# Mutating a nanobody against a Bacillales acetyltransferase

The starting design is a nanobody whose three binding loops rest on strands and neighbouring loops of its target, a ribosomal protein N-acetylase from Bacillales. Every structure and outcome here is predicted by computation, and none has been measured.

Target sequence: MAQIFTDRLLLMKCPLDLAKSIILNRKELEERSPIFIPSDWPSIQLKSILPYYIEMLEKAPRTDNLQIWLIIDAYERKLIGSIRLKCFPNDAKTIDLGYEIIASYRNQGFGYEAVQAVADWLFKSGNAMKITAECEQTNMASIRILEKLGMRRIAKEAPFLKWELR

Starting nanobody: QVQLVESGGGLVQVGGSLRLSCVVSGSFRPDSTMGWYRQAPGKRREMVADILFFGLADYAGSVKGRFTISRDNAKKTSYLQMNNVKPEDTGVYYCRLLGLDDYWGQGTQVTVSS

Backbone model:
């Protein structure tokens, strides 16, 4: 089981059974889960890709075309967000990164802490030579995090800014 | 300061059962993952099972359904229950404590005989 530890967080790939439960049996999952799963997770955006993630894991469990990493506050035993990693068929060493943090945990350095750890892991493991991201041009919180990570803005395709880290 | 001590290894007949224990001493991070790895002669050390601090477990495909990992956080102990053992389960079994730091035990021999 792939795991990344930070000062405050445990990061781990979303297991197949958890992904299925989020879609099919959310209430039962919340009752039996050893960690608290907040009502505002997953986002609409993440929920829209969960069916593809489930199908991919069932058909080709060794593929890394799409990864979902859970962000867990281990001390509070609480899921606080997720990181999505997507590679491209024509360039497996370029990884597109998206992330989300639940509202109550924003602006406390958790987003930066989580994304920095995954980025470092991707480069050190040789799984990525380049990381890309995009955010809306009005999303100042994401802009600050991406700049703090050392990402360079490489394009503006309104309303989105495109970023790169190598 | 952190030490891991395995016990419970030995000789077991094909189809039999064995329970390994790993006691962790010293101060370690409470969100650390406990695991069991094994190394057969002439092979690389491989993961057998991991268990997170809140009880979520993962298994190698070759042992899924036969082995069970558990942990007792109050006793700082992990357990590997090995059922329906096969000759290919023979090897040295190492417990692991993984967090910001990575600690290993000295290993305990498991030998499966016909």
């Amino acid at each position: 089981m792939a795991q990344i530890f930070t000062d405050r967080l445990l990061l781990m790939k979303c297991p197949l059974d958890l992904a299925k439960s989020i879609i099919l049996n959310r209430k039962e999952l919340e009752e039996r889960s050893p960690i608290f799963i907040p009502s505002d997770w997953p986002s609409i955006q993440l929920k829209s890709i969960l069916p593809y993630y489930i199908e991919m894991l069932e058909k080709a469990p060794r593929t890394d075309n799409l990864q979902i990493w859970l962000i867990i506050d281990a001390y509070e035993r609480k899921l606080i967000g997720s990181i999505r990693l997507k590679c491209f068929p024509n360039d497996a060493k370029t990884i597109d990164l998206g992330y989300e943090i639940i509202a109550s945990y924003r602006n406390q350095g958790f987003g930066y802490e989580a994304v920095q750890a995954v980025a470092d892991w991707l480069f050190k493991s040789g799984n990525a030579m380049k990381i890309t991201a995009e955010c809306e041009q009005t999303n100042m919180a994401s802009i600050r995090i991406l700049e703090k990570l050392g990402m360079r803005r490489i394009a503006k395709e309104a309303p989105f800014l495109k970023w790169e880290l190598r | 300061q952190v030490q891991l001590v395995e016990s419970g290894g030995g000789l077991v007949q094909v189809g039999g059962s064995l329970r390994l224990s790993c006691v962790v001493s010293g101060s370690f991070r409470p969100d650390s993952t406990m695991g069991w790895y094994r190394q057969a002669p002439g092979k690389r050390r491989e993961m057998v099972a991991d268990i997170l601090f809140f009880g979520l477990a993962d298994y190698a495909g070759s042992v899924k359904g036969r082995f069970t990992i558990s942990r007792d956080n109050a006793k700082k102990t992990s357990y590997l229950q090995m059922n329906n053992v096969k000759p290919e389960d023979t090897g040295v079994y190492y417990c692991r404590l993984l967090g910001l730091d990575d600690y290993w035990g000295q290993g305990t021999q498991v030998t499966v005989s016909s």

Numbering is sequential along each chain and follows no antibody scheme. In the binder's CDR1, Arg29 hydrogen-bonds to the target backbone at Thr6 and Asp7, Pro30 meets target Tyr75, Asp31 lies against target Phe5 and Ala74, and Thr33 hydrogen-bonds to target Gln3. In CDR2, Leu52, Phe53, Phe54 and Leu56 cover a largely hydrophobic target patch that includes Met1, Leu10, Met12, Pro34 and Ile35. From CDR3, Leu100 reaches target Phe5.

Each step mutates the working design, the best binder so far, and is judged against it.

## Step 1: T33F, L52F and D58T

Together, T33F, L52F and D58T are predicted to be damaging. Previously, Thr33 bonded to target Gln3, Leu52 lay against target Met1, Gln3 and Met12, and Asp58 met target Met1. The variant cannot be placed reliably, so its contacts are unknown. Two new rings may crowd Gln3. The starting design stays.

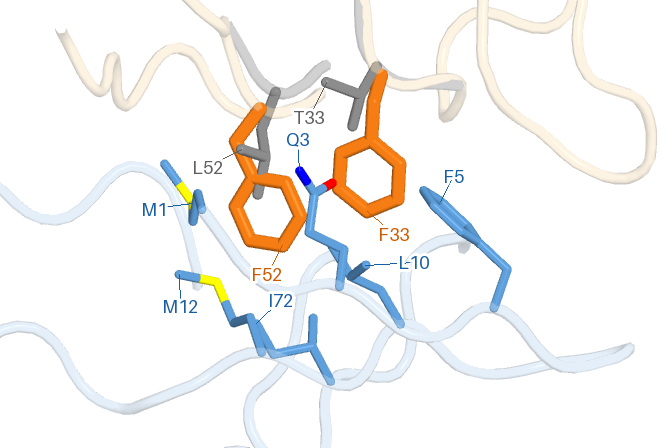
L52F and T33F overlaid on the earlier pose near target Met1, Gln3 and Met12, with old side chains gray, new ones orange and target residues blue. Here and below, any dashes link polar atoms that lie close in one sampled model; a bond that most other predictions lack is treated as absent in the text.

## Step 2: D50E

Predicted affinity rises with D50E. Asp50 only grazed target Met1, while glutamate, with the same charge and one more carbon, also brushes target Gln3. Elsewhere, binder Arg29 gains a hydrogen bond to the backbone of target Leu9, so the benefit may be indirect. Glu50 joins the working design.

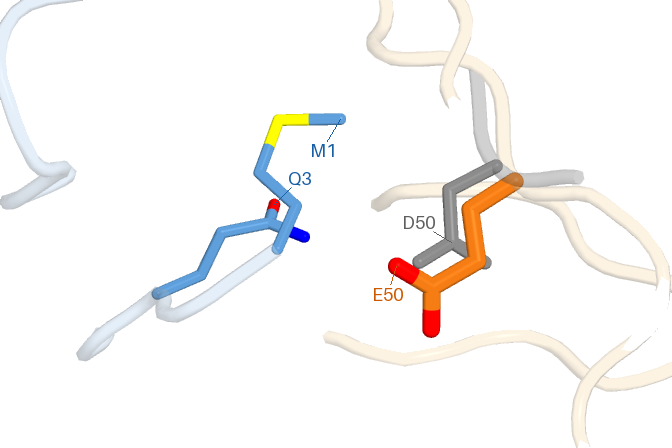
D50E beside target Met1 and Gln3.

## Step 3: R29L, L56F and L98N

With R29L, L56F and L98N, predicted affinity falls steeply, and no dependable pose emerges. Leucine lacks the side-chain donors available to Arg29, which bonded to the target backbone at Thr6, Asp7 and Leu9. Leu56, against target Met1, becomes bulkier, and Leu98, against target Phe5, becomes polar. Any of these could be responsible, and all are dropped.

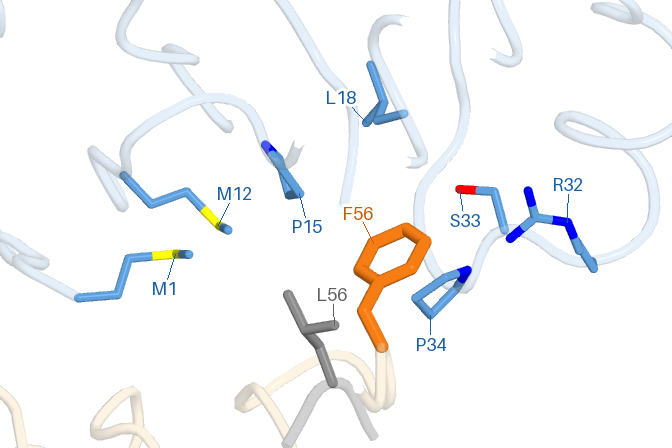
L56F near target Met1, Met12 and Pro34.

## Step 4: D31N, F53Y and G99V

The combination of D31N, F53Y and G99V is predicted to be severely damaging. Asp31 had rested on target Phe5 and Ala74, Phe53 on target Leu10 and Ala74, and Gly99 had just reached Phe5. The new arrangement is uncertain. A branched valine may not fit where glycine did, though this step cannot separate the three mutations. None is kept.

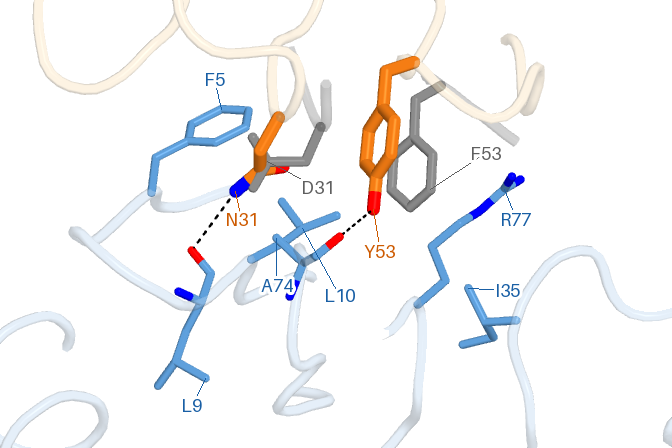
D31N and F53Y among target Phe5, Leu10, Ala74 and Arg77.

## Step 5: D31N, F53Y and L98H

Predicted affinity increases when D31N and F53Y come with L98H. Tyr53, which adds a hydroxyl, hydrogen-bonds to the backbone of target Ala74 and trades contact with target Leu10 for Arg77. Asn31 keeps Ala74 but leaves target Phe5, while His98 sits against Phe5 as leucine did. Binder Arg29 exchanges its backbone bonds for a salt bridge with target Asp7, and binder Glu50 bonds to target Gln3.

All three mutations are carried forward. The contrast with step 4 casts suspicion on Val99, although His98 may also help in its own right.

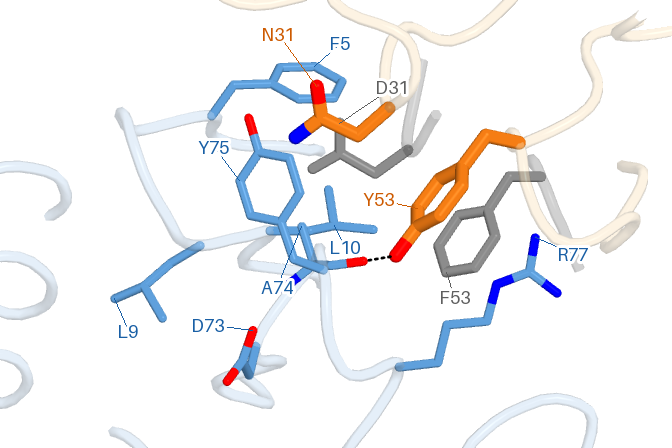
F53Y and D31N with target Phe5, Ala74, Tyr75 and Arg77.

## Step 6: L52R

L52R makes predicted affinity fall sharply. Leu52 was nestled against target Met1, Gln3 and Leu10, and the arginine variant finds no convincing placement. A long, charged side chain probably suits this mostly nonpolar surface poorly, since burying a charge is costly. Leu52 stays.

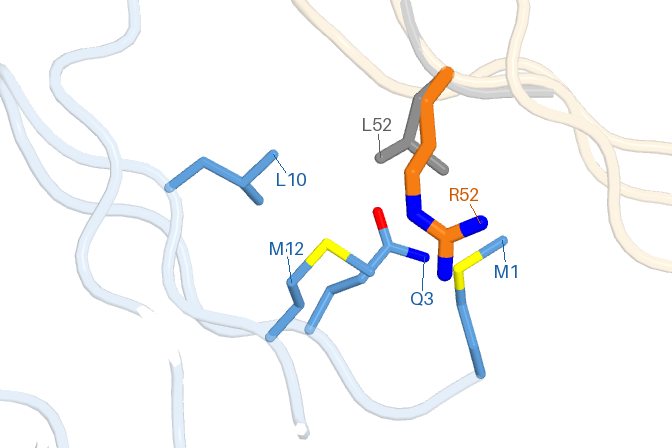
L52R overlaid on the earlier pose beside target Met1, Gln3, Leu10 and Met12.

## Step 7: F54L, L56Y and H98M

Predicted affinity decreases greatly with F54L, L56Y and H98M. Phe54 had covered target Leu10, Pro34 and Ile35, Leu56 target Met1 and Met12, and His98 target Phe5. Losing the broad ring at position 54 is one plausible cause, but with three mutations and no trustworthy pose, the blame cannot be assigned. The set is discarded.

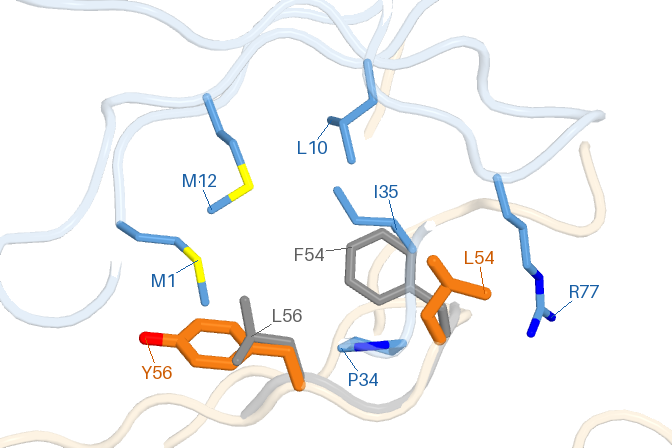
F54L and L56Y overlaid on the earlier pose near target Leu10, Met12, Pro34 and Ile35.

## Step 8: G99A

G99A is predicted to be damaging. Alanine, like glycine, only skims target Phe5. Elsewhere, binder Asn31 gains contacts with target Phe5 and Leu9, while binder Leu52 loses target Gln3. These shifts do not clearly explain the result. Taken with step 4, it suggests that the loop needs glycine's small size or backbone freedom. Gly99 is retained.

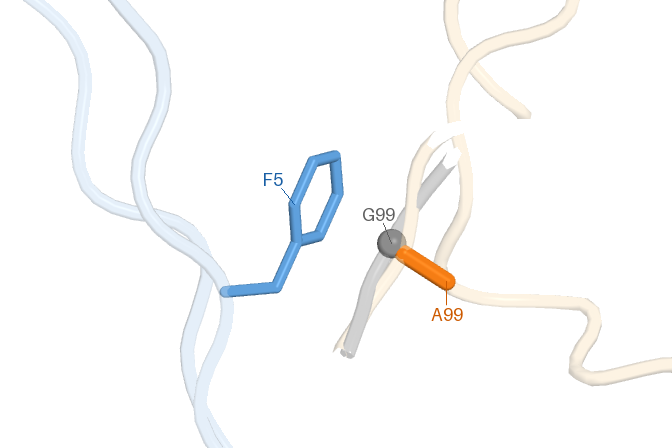
G99A next to target Phe5.

## Step 9: N31L

With N31L, predicted affinity falls a long way. Leucine keeps asparagine's contact with target Ala74 and adds target Leu10. However, binder Arg29 swaps its salt bridge to target Asp7 for hydrogen bonds, binder Thr33 loses packing against target Gln3, and binder Glu50 loses a bond to the backbone of target Met1. The extra hydrophobic contact seems to come at the neighbours' expense, and Asn31 stays.

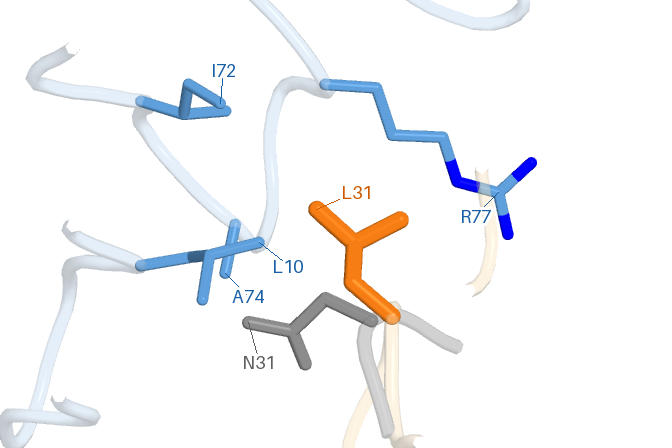
N31L near target Leu10, Ile72 and Ala74, with the old binder overlaid on the new pose.

## Step 10: T33S

T33S is predicted to be advantageous. Thr33 bonded to and lay against target Gln3, whereas serine only brushes Gln3 and target Phe5. Binder Glu50 also loses its Gln3 bond, and binder Leu100 leaves Phe5. In return, binder Asn31 and Leu52 settle against Phe5, and Asn31 bonds to the backbone of target Leu9. Removing a methyl group may let the loops seat more comfortably. Ser33 is adopted.

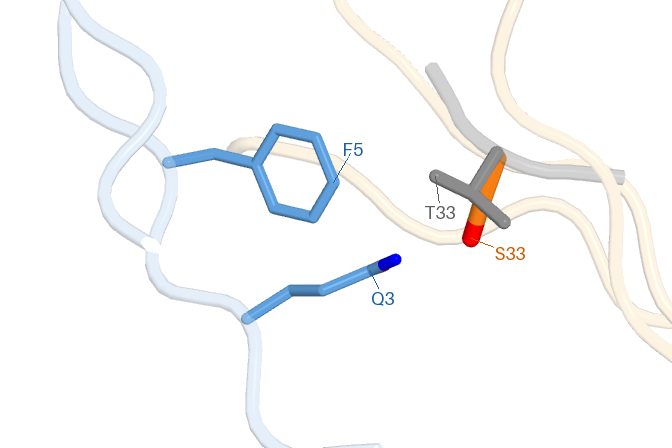
T33S beside target Gln3 and Phe5.

## Step 11: N31P, E50D and Y53F

Predicted affinity rises with N31P, E50D and Y53F, the latter two restoring starting residues. Pro31 gives up the bond to target Leu9 but adds target Tyr75 to its contacts with Phe5 and Ala74. Phe53 loses tyrosine's hydrogen bond and rests on target Ala74 and Arg77, while Asp50 remains peripheral. Binder His98 gains a bond to the backbone of target Gln3.

Proline may stiffen CDR1 in a useful shape, but its contribution is not isolated. All three mutations enter the working design.

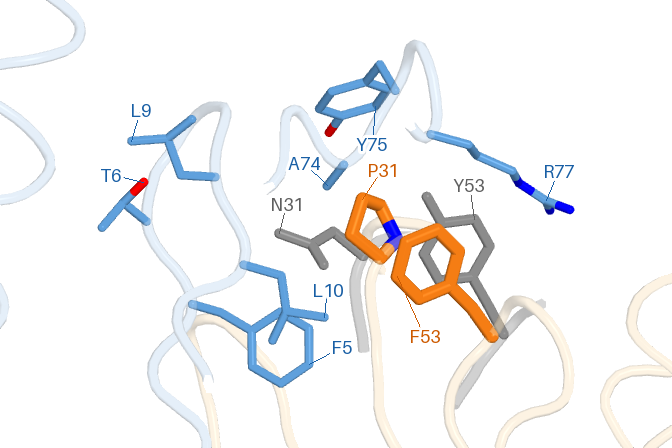
N31P and Y53F among target Phe5, Ala74, Tyr75 and Arg77.

## Step 12: R29W, F54Y and L100K

R29W, F54Y and L100K are jointly predicted to be highly damaging, and the pose is unresolved. Tryptophan cannot reproduce Arg29's salt bridge with target Asp7. Tyrosine brings a hydroxyl to the ring that covered target Leu10, Pro34, Ile35 and Arg77, and lysine puts a charge where Leu100 met target Thr6. Each could contribute, and none is carried forward.

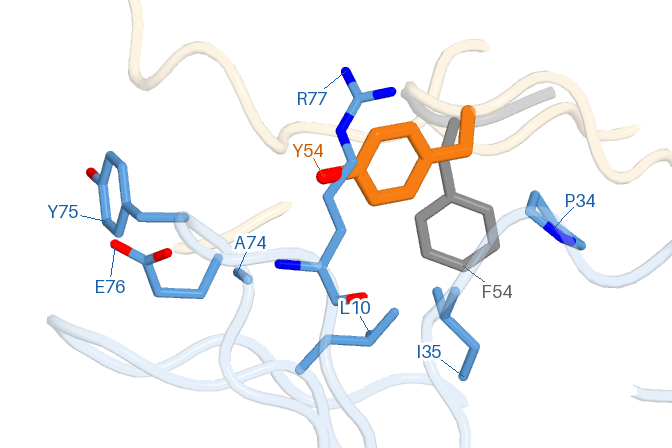
F54Y overlaid on the earlier pose near target Leu10, Pro34, Ile35 and Arg77.

## Step 13: S32I

Predicted affinity decreases sharply with S32I. Ser32 made only glancing contact with target Phe5, yet the variant has no reliable placement. So faint a contact does not explain the loss. Perhaps a larger, nonpolar side chain distorts CDR1. Serine is kept.

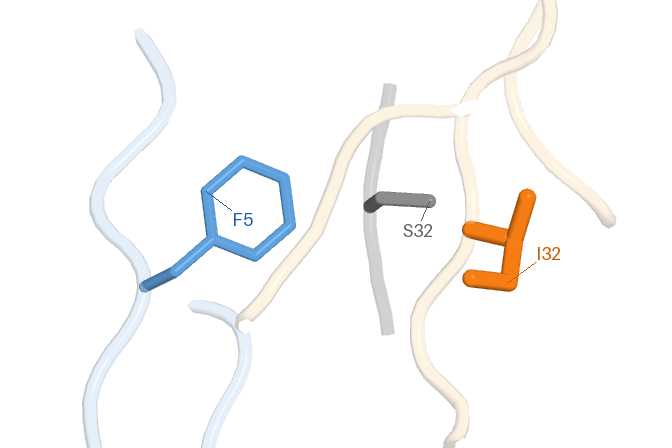
S32I next to target Phe5.

## Step 14: P31D, F53D and F54W

Under P31D, F53D and F54W, predicted affinity falls heavily. Pro31 and Phe53 had flanked target Ala74 with nonpolar rings, and both become charged. Phe54, against target Pro34 and Ile35, grows larger. Lost packing, buried charge or crowding could each matter, and there is no credible pose to distinguish them. The working design is unchanged.

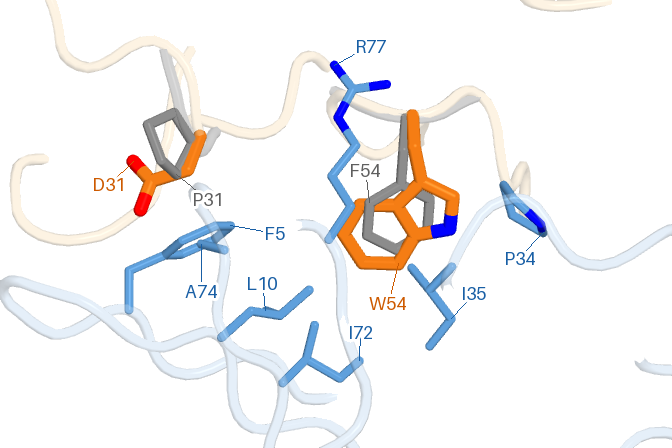
F54W and P31D overlaid on the earlier pose near target Phe5, Pro34, Ile35 and Ala74.

## Step 15: S32W

S32W is predicted to be strongly damaging. Despite its size, tryptophan merely grazes target Phe5, as serine did. Binder Pro30 gains a backbone hydrogen bond to target Tyr75, but the binder loses Arg29's salt bridge to target Asp7, Phe53's contact with target Arg77 and His98's bond to target Gln3. As with isoleucine, bulk here appears to disturb the wider interface. Ser32 remains.

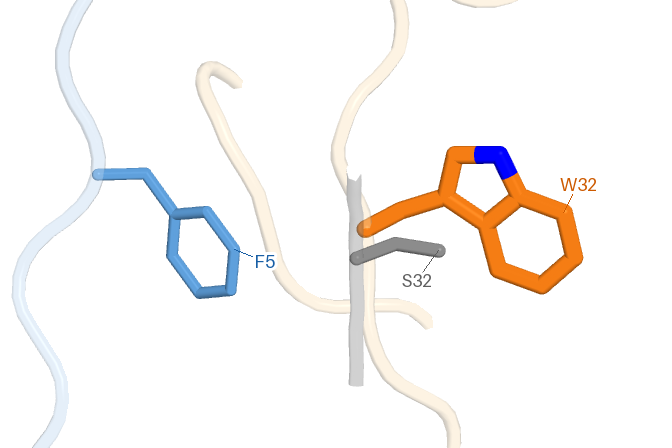
S32W beside target Phe5.

## The final design

The best design overall comes from step 11 and differs from the start by D31P, T33S and L98H. Its predicted affinity is far higher than the starting design's, although the modelled interface is only moderately certain.

Final nanobody: QVQLVESGGGLVQVGGSLRLSCVVSGSFRPPSSMGWYRQAPGKRREMVADILFFGLADYAGSVKGRFTISRDNAKKTSYLQMNNVKPEDTGVYYCRLHGLDDYWGQGTQVTVSS

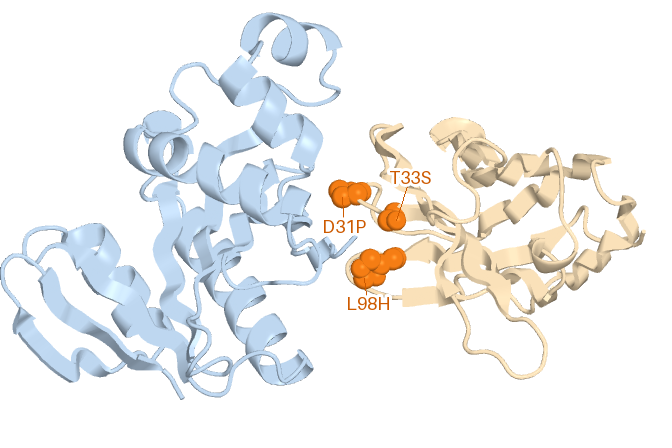
The final complex, with the target pale blue, the binder pale orange and side chains that differ from the start as orange spheres.

## What this target wants from a binder

The predictions favor a hydrophobic CDR2, with Leu52 and Leu56 on target Met12, Phe54 across target Leu10, Pro34 and Ile35, and an aromatic ring at position 53 beside target Ala74 and Arg77. Around target Phe5, they favor a compact Pro31, a small Ser33 and His98. Polar anchors complete the final model: binder Arg29 pairs with target Asp7, while Ser33 and His98 both hydrogen-bond to target Gln3. Support for several of these choices comes only from contacts and grouped mutations.

Single mutations give the clearest warnings. The predictions disfavor arginine at binder position 52, leucine at 31, bulky side chains at 32 and even an added methyl at 99. Ser32 and Gly99 hardly meet the target, yet the predictions favor keeping both small.